The starting design was a 68-residue minibinder of three helices, modelled against a MalT-like TPR region domain-containing protein from Alphaproteobacteria.

Target sequence: MVDVGEISLPEFAIKRSSAFMDVVAELRPIGVMYRDGNIQDALAQLTSLWLKVPDPKPETPNAYLIIEYGVAFALKGGDLDRAQEWADRASMFAEKRHDMGEVEFLVGKVAFERGDLRTASEQFIIADAKSEGRVFEAKDERYRRLIDGPKLT

Starting binder: SKEVERLLKKFDKAFDTGDLSGLTELEKKLYAELKEKFDDLPAGNPELSKASRRHFIKDELELIEKAQ

A model of the two together, with the target as the first chain:
């Protein structure tokens, strides 16, 4: 293999840095709790995991996924205040996750579910533009419809 | 890094298409491990998007790079 850069990743065998918590590994059993219907236990475990992530939390790879689960689990459980608390944490990731619109989409989603359609629309427009539509999936049709309305620009 | 960005582009495409052509055998092994790890998050991923998948791939590749 011709190495154009300083390091060829595949040549080092697949070894992860141990300097950081493996957030994905920590999330797996919590996601299983959620899927099994244990939403409140899953939310409690998410809070425990979030507290273990060292500050500044955006420096921990995949730490944002904790927020995505927190919003999703809180919304599934009908706890809009908890969903908002998780969404408020997303702003600390805005610098590192600025290019795909997922922060704006998450904030917009919670605003939508709370009935704040002005905020939801503003955030979804930004998310759509950043992601070139990729952030909206089949399950997100109601969010897509909010911004596909009579706005003519 | 350039190598992270190159592999990110190829792996993100492979997640969508299943097309592994153009990957070395080591790159296919790395892809399979990342795909398994991502798929082992609850089946039907309740709320993770393709944008989040792309950032997962990037973050995992950076962790591997930092281990060097």

The binder's first two helices lay along target L9, P10 and I14, and the second continued past target V24, R28 and G31. The following loop met target E68 and Y69, while the third helix spanned the target loops bearing R16, N62 and M100. All structures were computed, and the consequences of each change were judged from the predicted interface, without any measurement.

The first round changed L to A at position 41 and E to D at position 60. Binder L41 had rested on target V24, while E60 had formed a salt bridge with target R16 and a hydrogen bond with N62. The predicted effect on binding was detrimental, so the start remained the working design. A41 still met V24 and gained a backbone hydrogen bond to target Y69; D60 kept the bridge but lost N62. Either shortened side chain could have been responsible.

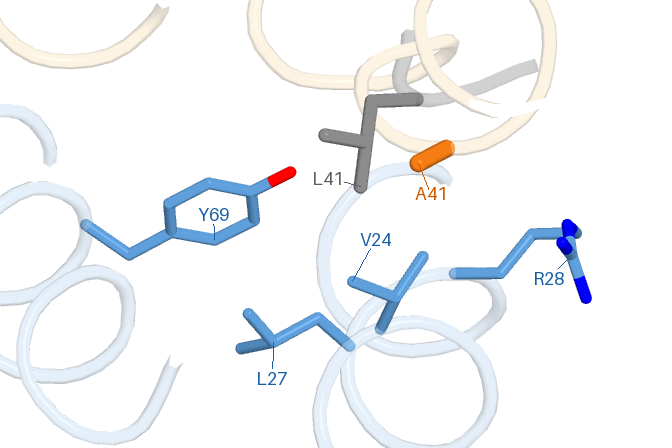
L to A at position 41 near target V24 and Y69, with the old side chain gray, the new one orange and target residues blue. Only one of the repeated predictions is pictured each time, with dashes for its possible hydrogen bonds; the text follows the consensus of the predictions, so the two can differ.

The second round changed E to P at position 3, which had touched target L9, and K to R at position 50, whose backbone had bonded to target E137. With both introduced, predicted binding was essentially unchanged, and neither was kept. Proline let go of L9, while arginine preserved the bond and reached target R134, perhaps an even trade.

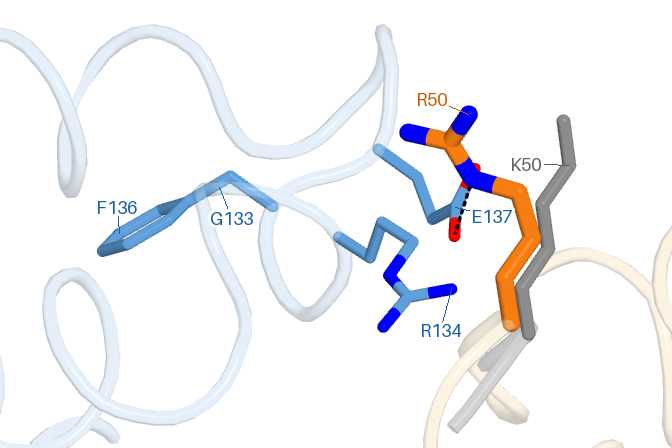
K to R at position 50, beside target R134 and E137.

Next came K to H at position 50, again at the backbone link to target E137. This presumably made the binder inferior to the working design. Histidine only grazed target R134, the link disappeared, and binder H55 lost target D99 and M100, suggesting that the ring unsettled the start of the third helix.

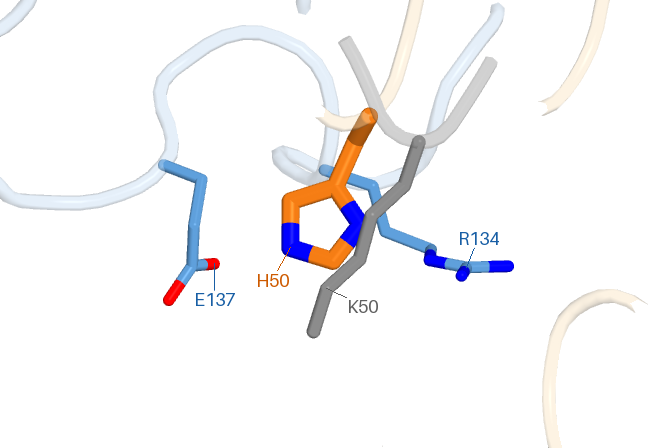
K to H at position 50, beside target R134 and E137.

The fourth round changed L to A at position 63, where leucine had lain against target F20 and P61 and shared a backbone hydrogen bond with S17. This binder was expected to bind far more avidly and became the working design. Alanine gave up F20 but retained P61 and the bond, and binder D59 settled against target N62. A small side chain probably let the third helix seat more comfortably.

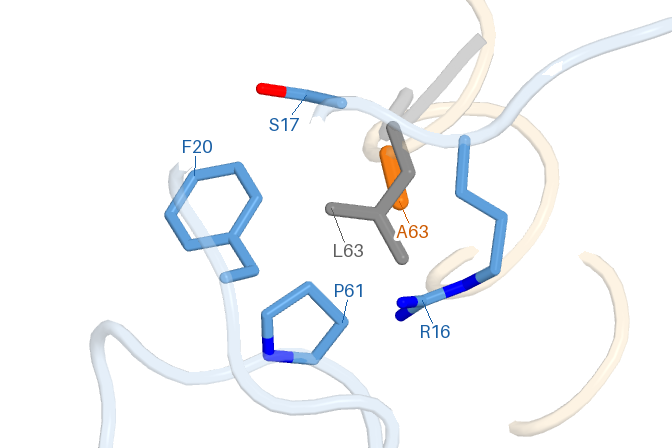
L to A at position 63, among target S17, F20 and P61.

The fifth round combined F to W at position 38, which had no lasting target contact, with K to S at position 50, which now leaned on target R134 and bonded to its backbone. The computed effect was favorable, and both were carried forward. Serine hydrogen-bonded to R134 through backbone and side chain, while W38 stayed off the interface. The serine's bonding offered a plausible reason, but an influence of tryptophan on the binder's own fold could not be excluded.

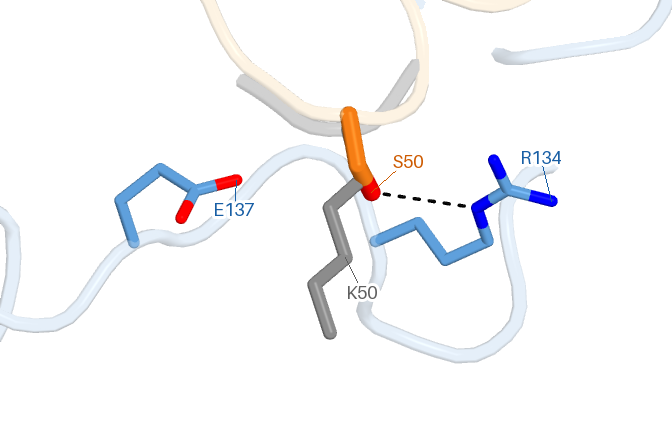
K to S at position 50, with target R134 and E137.

The sixth round changed K to R at position 37 and S back to K at position 50. Binder K37 had touched target V24 and paired with D22 near R16; S50 had bonded to target R134. When these entered the working design, modelled binding hardly moved, and they were set aside. R37 kept the salt bridge but lay near the like charges of target R16 and R28, while K50 merely brushed R134. The serine's bonds thus seemed dispensable in this combination.

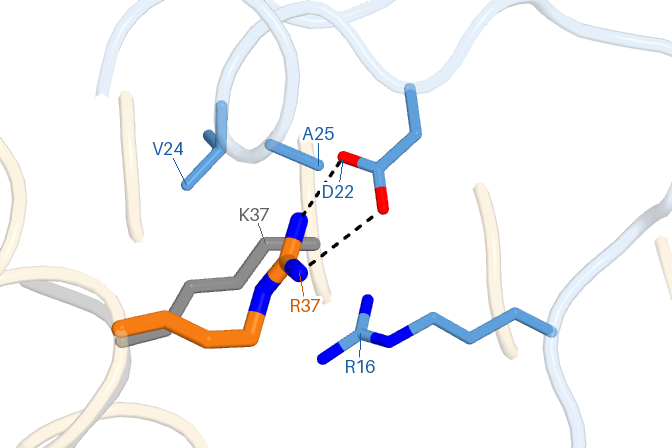
K to R at position 37, near target R16, D22 and V24.

The seventh round changed R to L at position 54 and K to R at position 66. The former had bridged to target D99 and touched M100, and the latter had met target S17 and F20. The variant was predicted to be on par with the working design, which stood. L54 retained only M100, and R66 lay near target K96 instead of its former partners. Relief of repulsion between binder R54 and target R134 may have offset the losses.

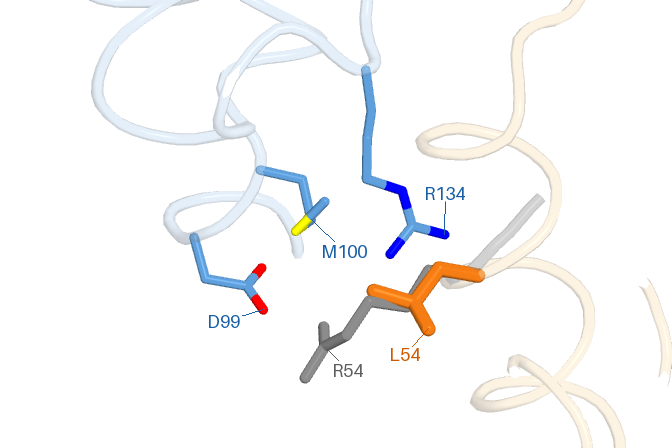
R to L at position 54, with target D99, M100 and R134.

The eighth round changed S to R at position 49, a loop residue tucked against target V135 and E137. The resulting binder was expected to bind less avidly than the working design. Arginine made only glancing contact with target E68 and E137, and binder A51 lost target R134. Despite the nearby acids, the long cation apparently fitted poorly.

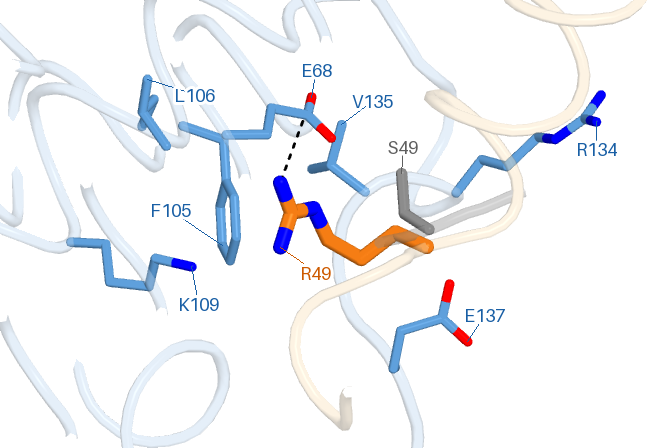
S to R at position 49, among target E68, V135 and E137.

The ninth round changed A to V at position 51, which had nestled among target M100, R134 and V135. The predicted effect was neutral, and alanine stayed. Valine kept those partners and added target E102, but binder H55 ceased to rest against that glutamate, so the added bulk may simply have redistributed contact.

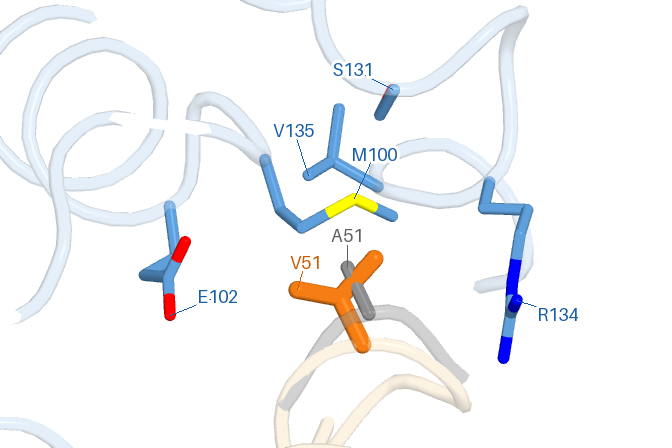
A to V at position 51, among target M100, E102, R134 and V135.

The tenth round paired S to N at position 50, the hydrogen-bond partner of target R134, with A to L at position 51, against target M100, R134 and V135. When both were introduced, predicted binding was greatly weakened. Leucine reached the same residues as alanine, but asparagine lost the R134 bonds and binder S49 left V135. Crowding by leucine, a poor fit of asparagine, or both might have displaced this helical turn.

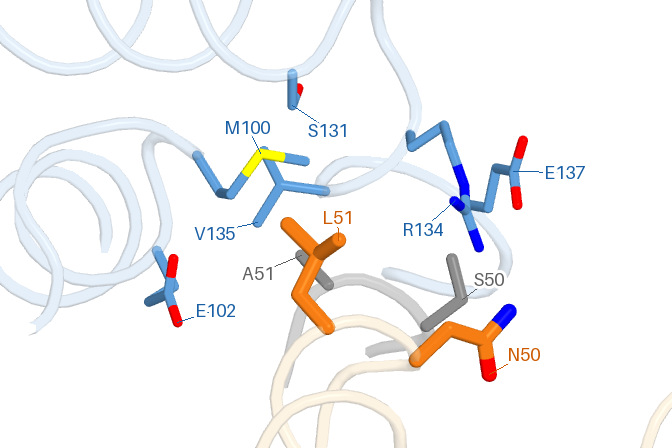
S to N at position 50 and A to L at position 51, near target M100, R134, V135 and E137.

The eleventh round changed D to M at position 59. The aspartate had formed a salt bridge with target R97 and a hydrogen bond to the backbone of target N62. The change presumably left the binder far inferior to the working design. Methionine still lay against target P61 and N62 but made neither polar link, suggesting that packing could not stand in for the carboxylate.

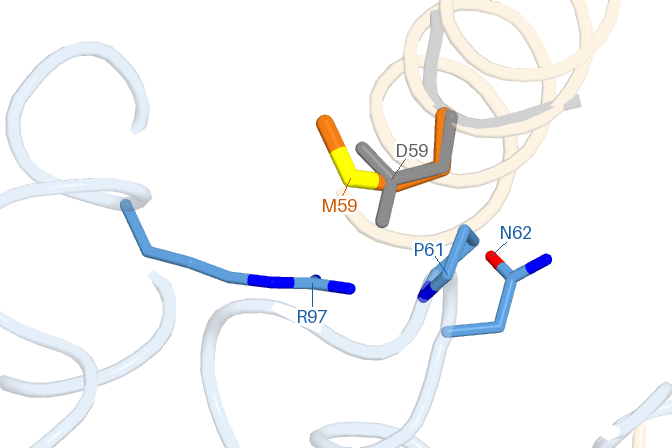
D to M at position 59, with target P61, N62 and R97.

The twelfth round changed S to Y at position 52, whose hydroxyl had bonded to target E68. This binder was expected to bind much less avidly than the working design. The ring pressed against target Y64, L65, E68 and E102, the hydrogen bond vanished, and the binder shifted on the target. There was probably no room for tyrosine in the original seating.

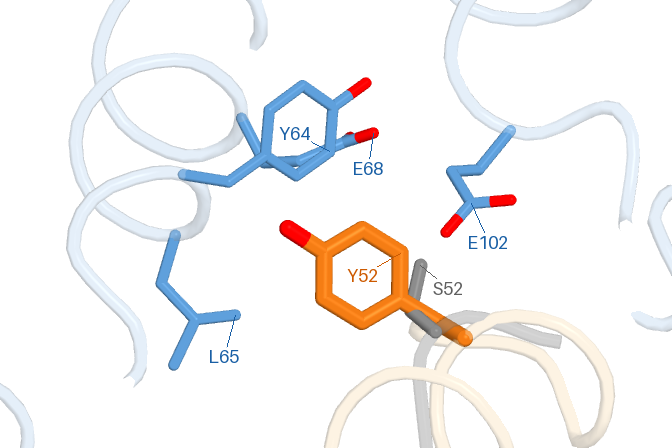
S to Y at position 52, among target Y64, L65, E68 and E102.

The thirteenth round changed E to A at position 33, a second-helix residue that had only skimmed target I14. The computed effect was neutral, and the change was not retained. Alanine made no persistent contact and the remaining interface held, as would be expected of a peripheral position.

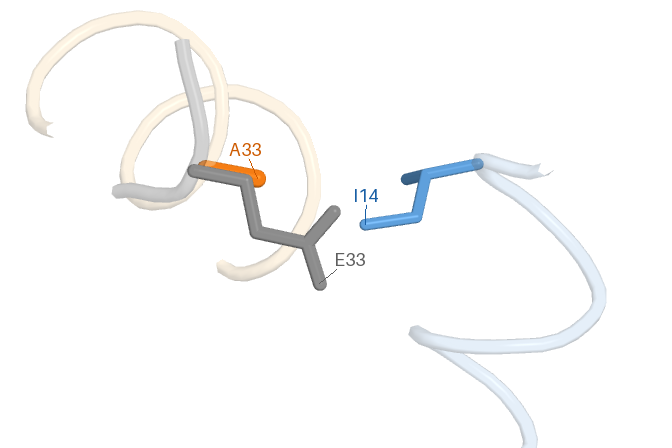
E to A at position 33, near target I14.

The fourteenth round changed L to F at position 48 and S to Y at position 49. In the binder's loop, leucine had met target E68 and Y69, and serine target V135 and E137. With the two rings introduced, modelled binding was sharply weakened. F48 scarcely reached target K109, Y49 turned to Y69, and binder H55 lost its bond to target E102. Their combined bulk seemed to rearrange the loop and disturb the adjoining helix.

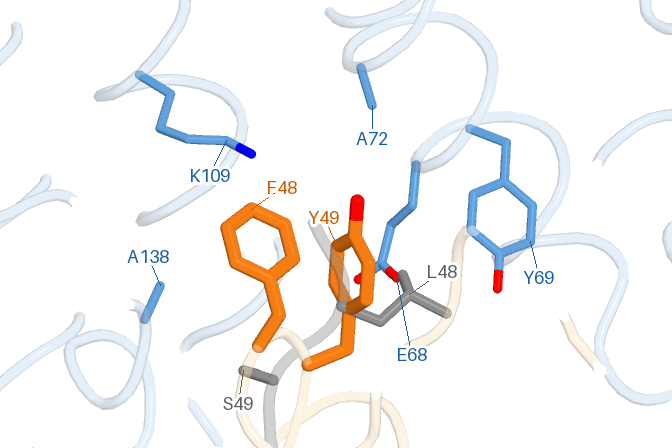
L to F at position 48 and S to Y at position 49 near target E68, Y69 and K109, with the old binder laid onto the new pose.

The fifteenth round changed E to A at position 60, the partner of target R16 and N62. In binding, this presumably made the variant inferior to the working design. Alanine held neither residue, and a new salt bridge from binder K58 to target D99 did not make up the difference. The glutamate's polar links apparently outweighed its proximity to the like charge of target D22.

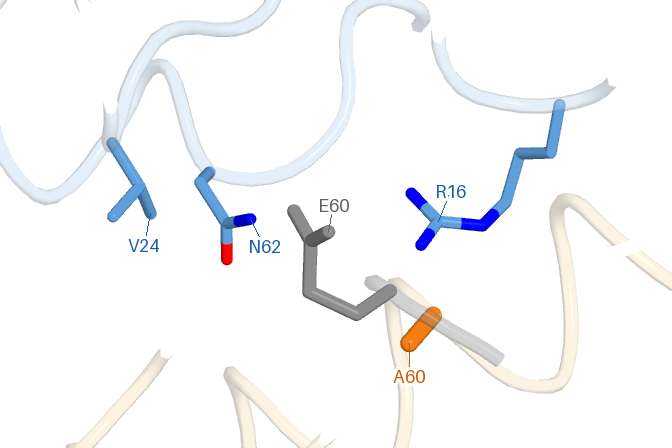
E to A at position 60, with target R16, V24 and N62.

The sixteenth round changed S to D at position 49, against target V135 and E137, and S to N at position 50, bonded to target R134. The binder was expected to bind far less avidly than the working design. D49 lay near target E68, N50 had no stable partner, and the binder moved. Repulsion between acids and the loss of both serines' contacts were plausible causes, though their shares could not be separated.

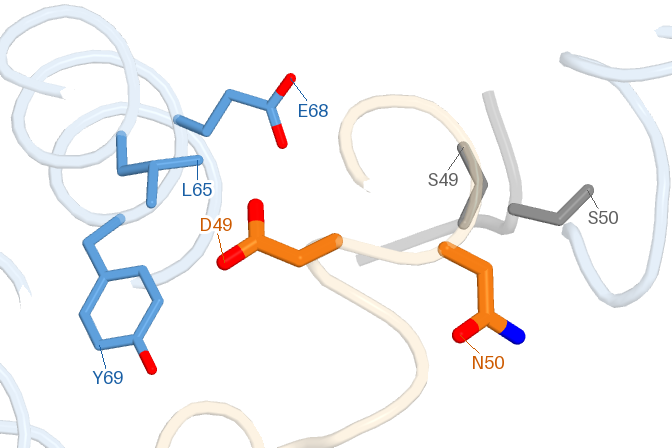
S to D at position 49 and S to N at position 50 near target L65, E68 and Y69, with the old binder laid onto the new pose.

The seventeenth round changed F to W at position 56, where the phenyl ring had rested on target V24. The predicted effect was strongly detrimental. Tryptophan met target N62 instead, and binder L26 and L30 came away from target I14. The larger ring probably could not occupy the same hydrophobic niche.

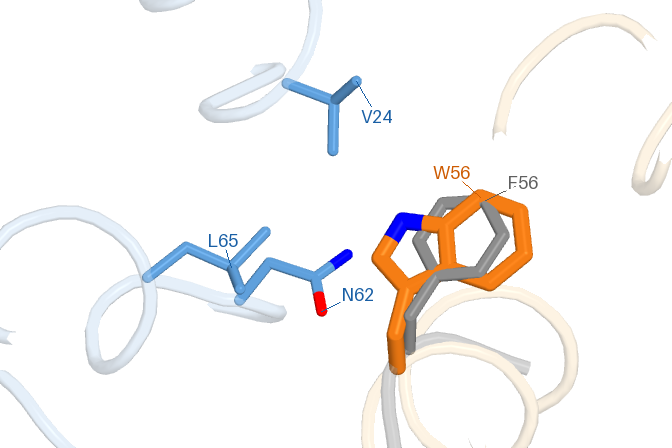
F to W at position 56, among target V24, N62 and L65.

The eighteenth round changed P to K at position 42, at the end of the second helix, where proline had touched target R28, G31 and V32. When lysine was introduced, predicted binding improved, and the variant became the working design. K42 formed a salt bridge with target E137, and binder L41 gained target L27, L65 and a backbone bond to Y69, although binder K37 lost its bridge to target D22. Both the new charge pair and a backbone freed from proline's ring may have helped.

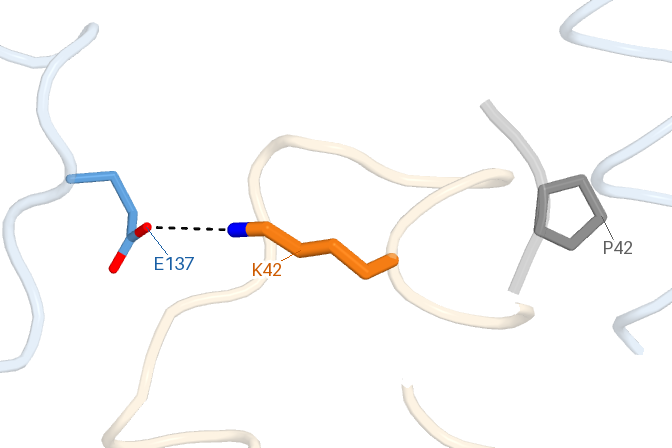
P to K at position 42 with target E137, the old binder laid onto the new pose.

The nineteenth round changed S to K at position 50 and S to T at position 52. The first serine had bonded to target R134 and E137, the second to target E68. The pair presumably left the binder on par with the working design, and it was not adopted. K50 maintained backbone bonds to both partners, while T52 bonded to target E102 instead, suggesting that a small hydroxyl residue could use either acid.

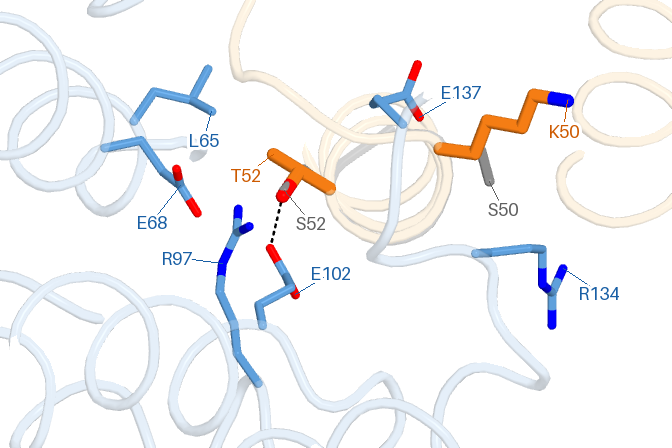
S to K at position 50 and S to T at position 52, with target E68, E102, R134 and E137.

The best design overall came from the eighteenth round and carried W38, K42, S50 and A63. Its interface was modelled with confidence, and it was predicted to bind far better than the start.

Final binder: SKEVERLLKKFDKAFDTGDLSGLTELEKKLYAELKEKWDDLKAGNPELSSASRRHFIKDELEAIEKAQ

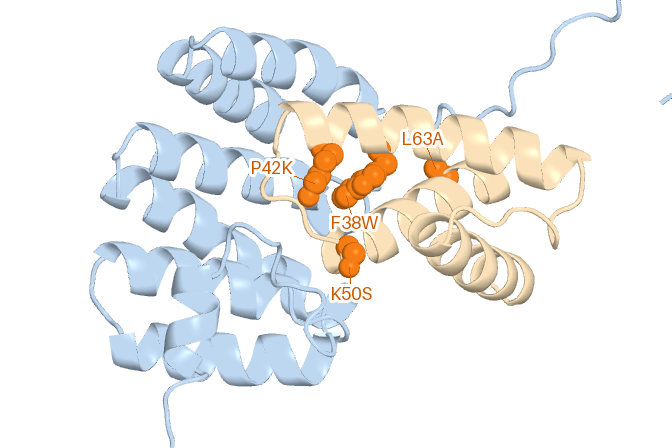
The final complex, with the target pale blue, the binder pale orange and side chains differing from the start as orange spheres.

Taken together, the predictions favored a binder anchored by its third helix and the preceding loop. Acids were preferred at binder positions 59 and 60, facing target R97, N62 and R16, along with phenylalanine at 56 against target V24 and, most clearly, alanine rather than leucine at 63 beside target P61. Lysine at binder position 42 suited target E137. Binder H55 bonded to target D99 and E102, but was never varied.

The predictions also favored compact side chains where the binder's loop entered that helix: serine at 49, alanine or valine at 51, and serine or threonine at 52. Position 50 accommodated serine, lysine or arginine, whereas histidine fared worse and asparagine appeared only in unfavorable pairs. The things to avoid were removing the acids at 59 and 60, enlarging the ring at 56, and forcing bulky residues into the close-fitting stretch from 48 to 52.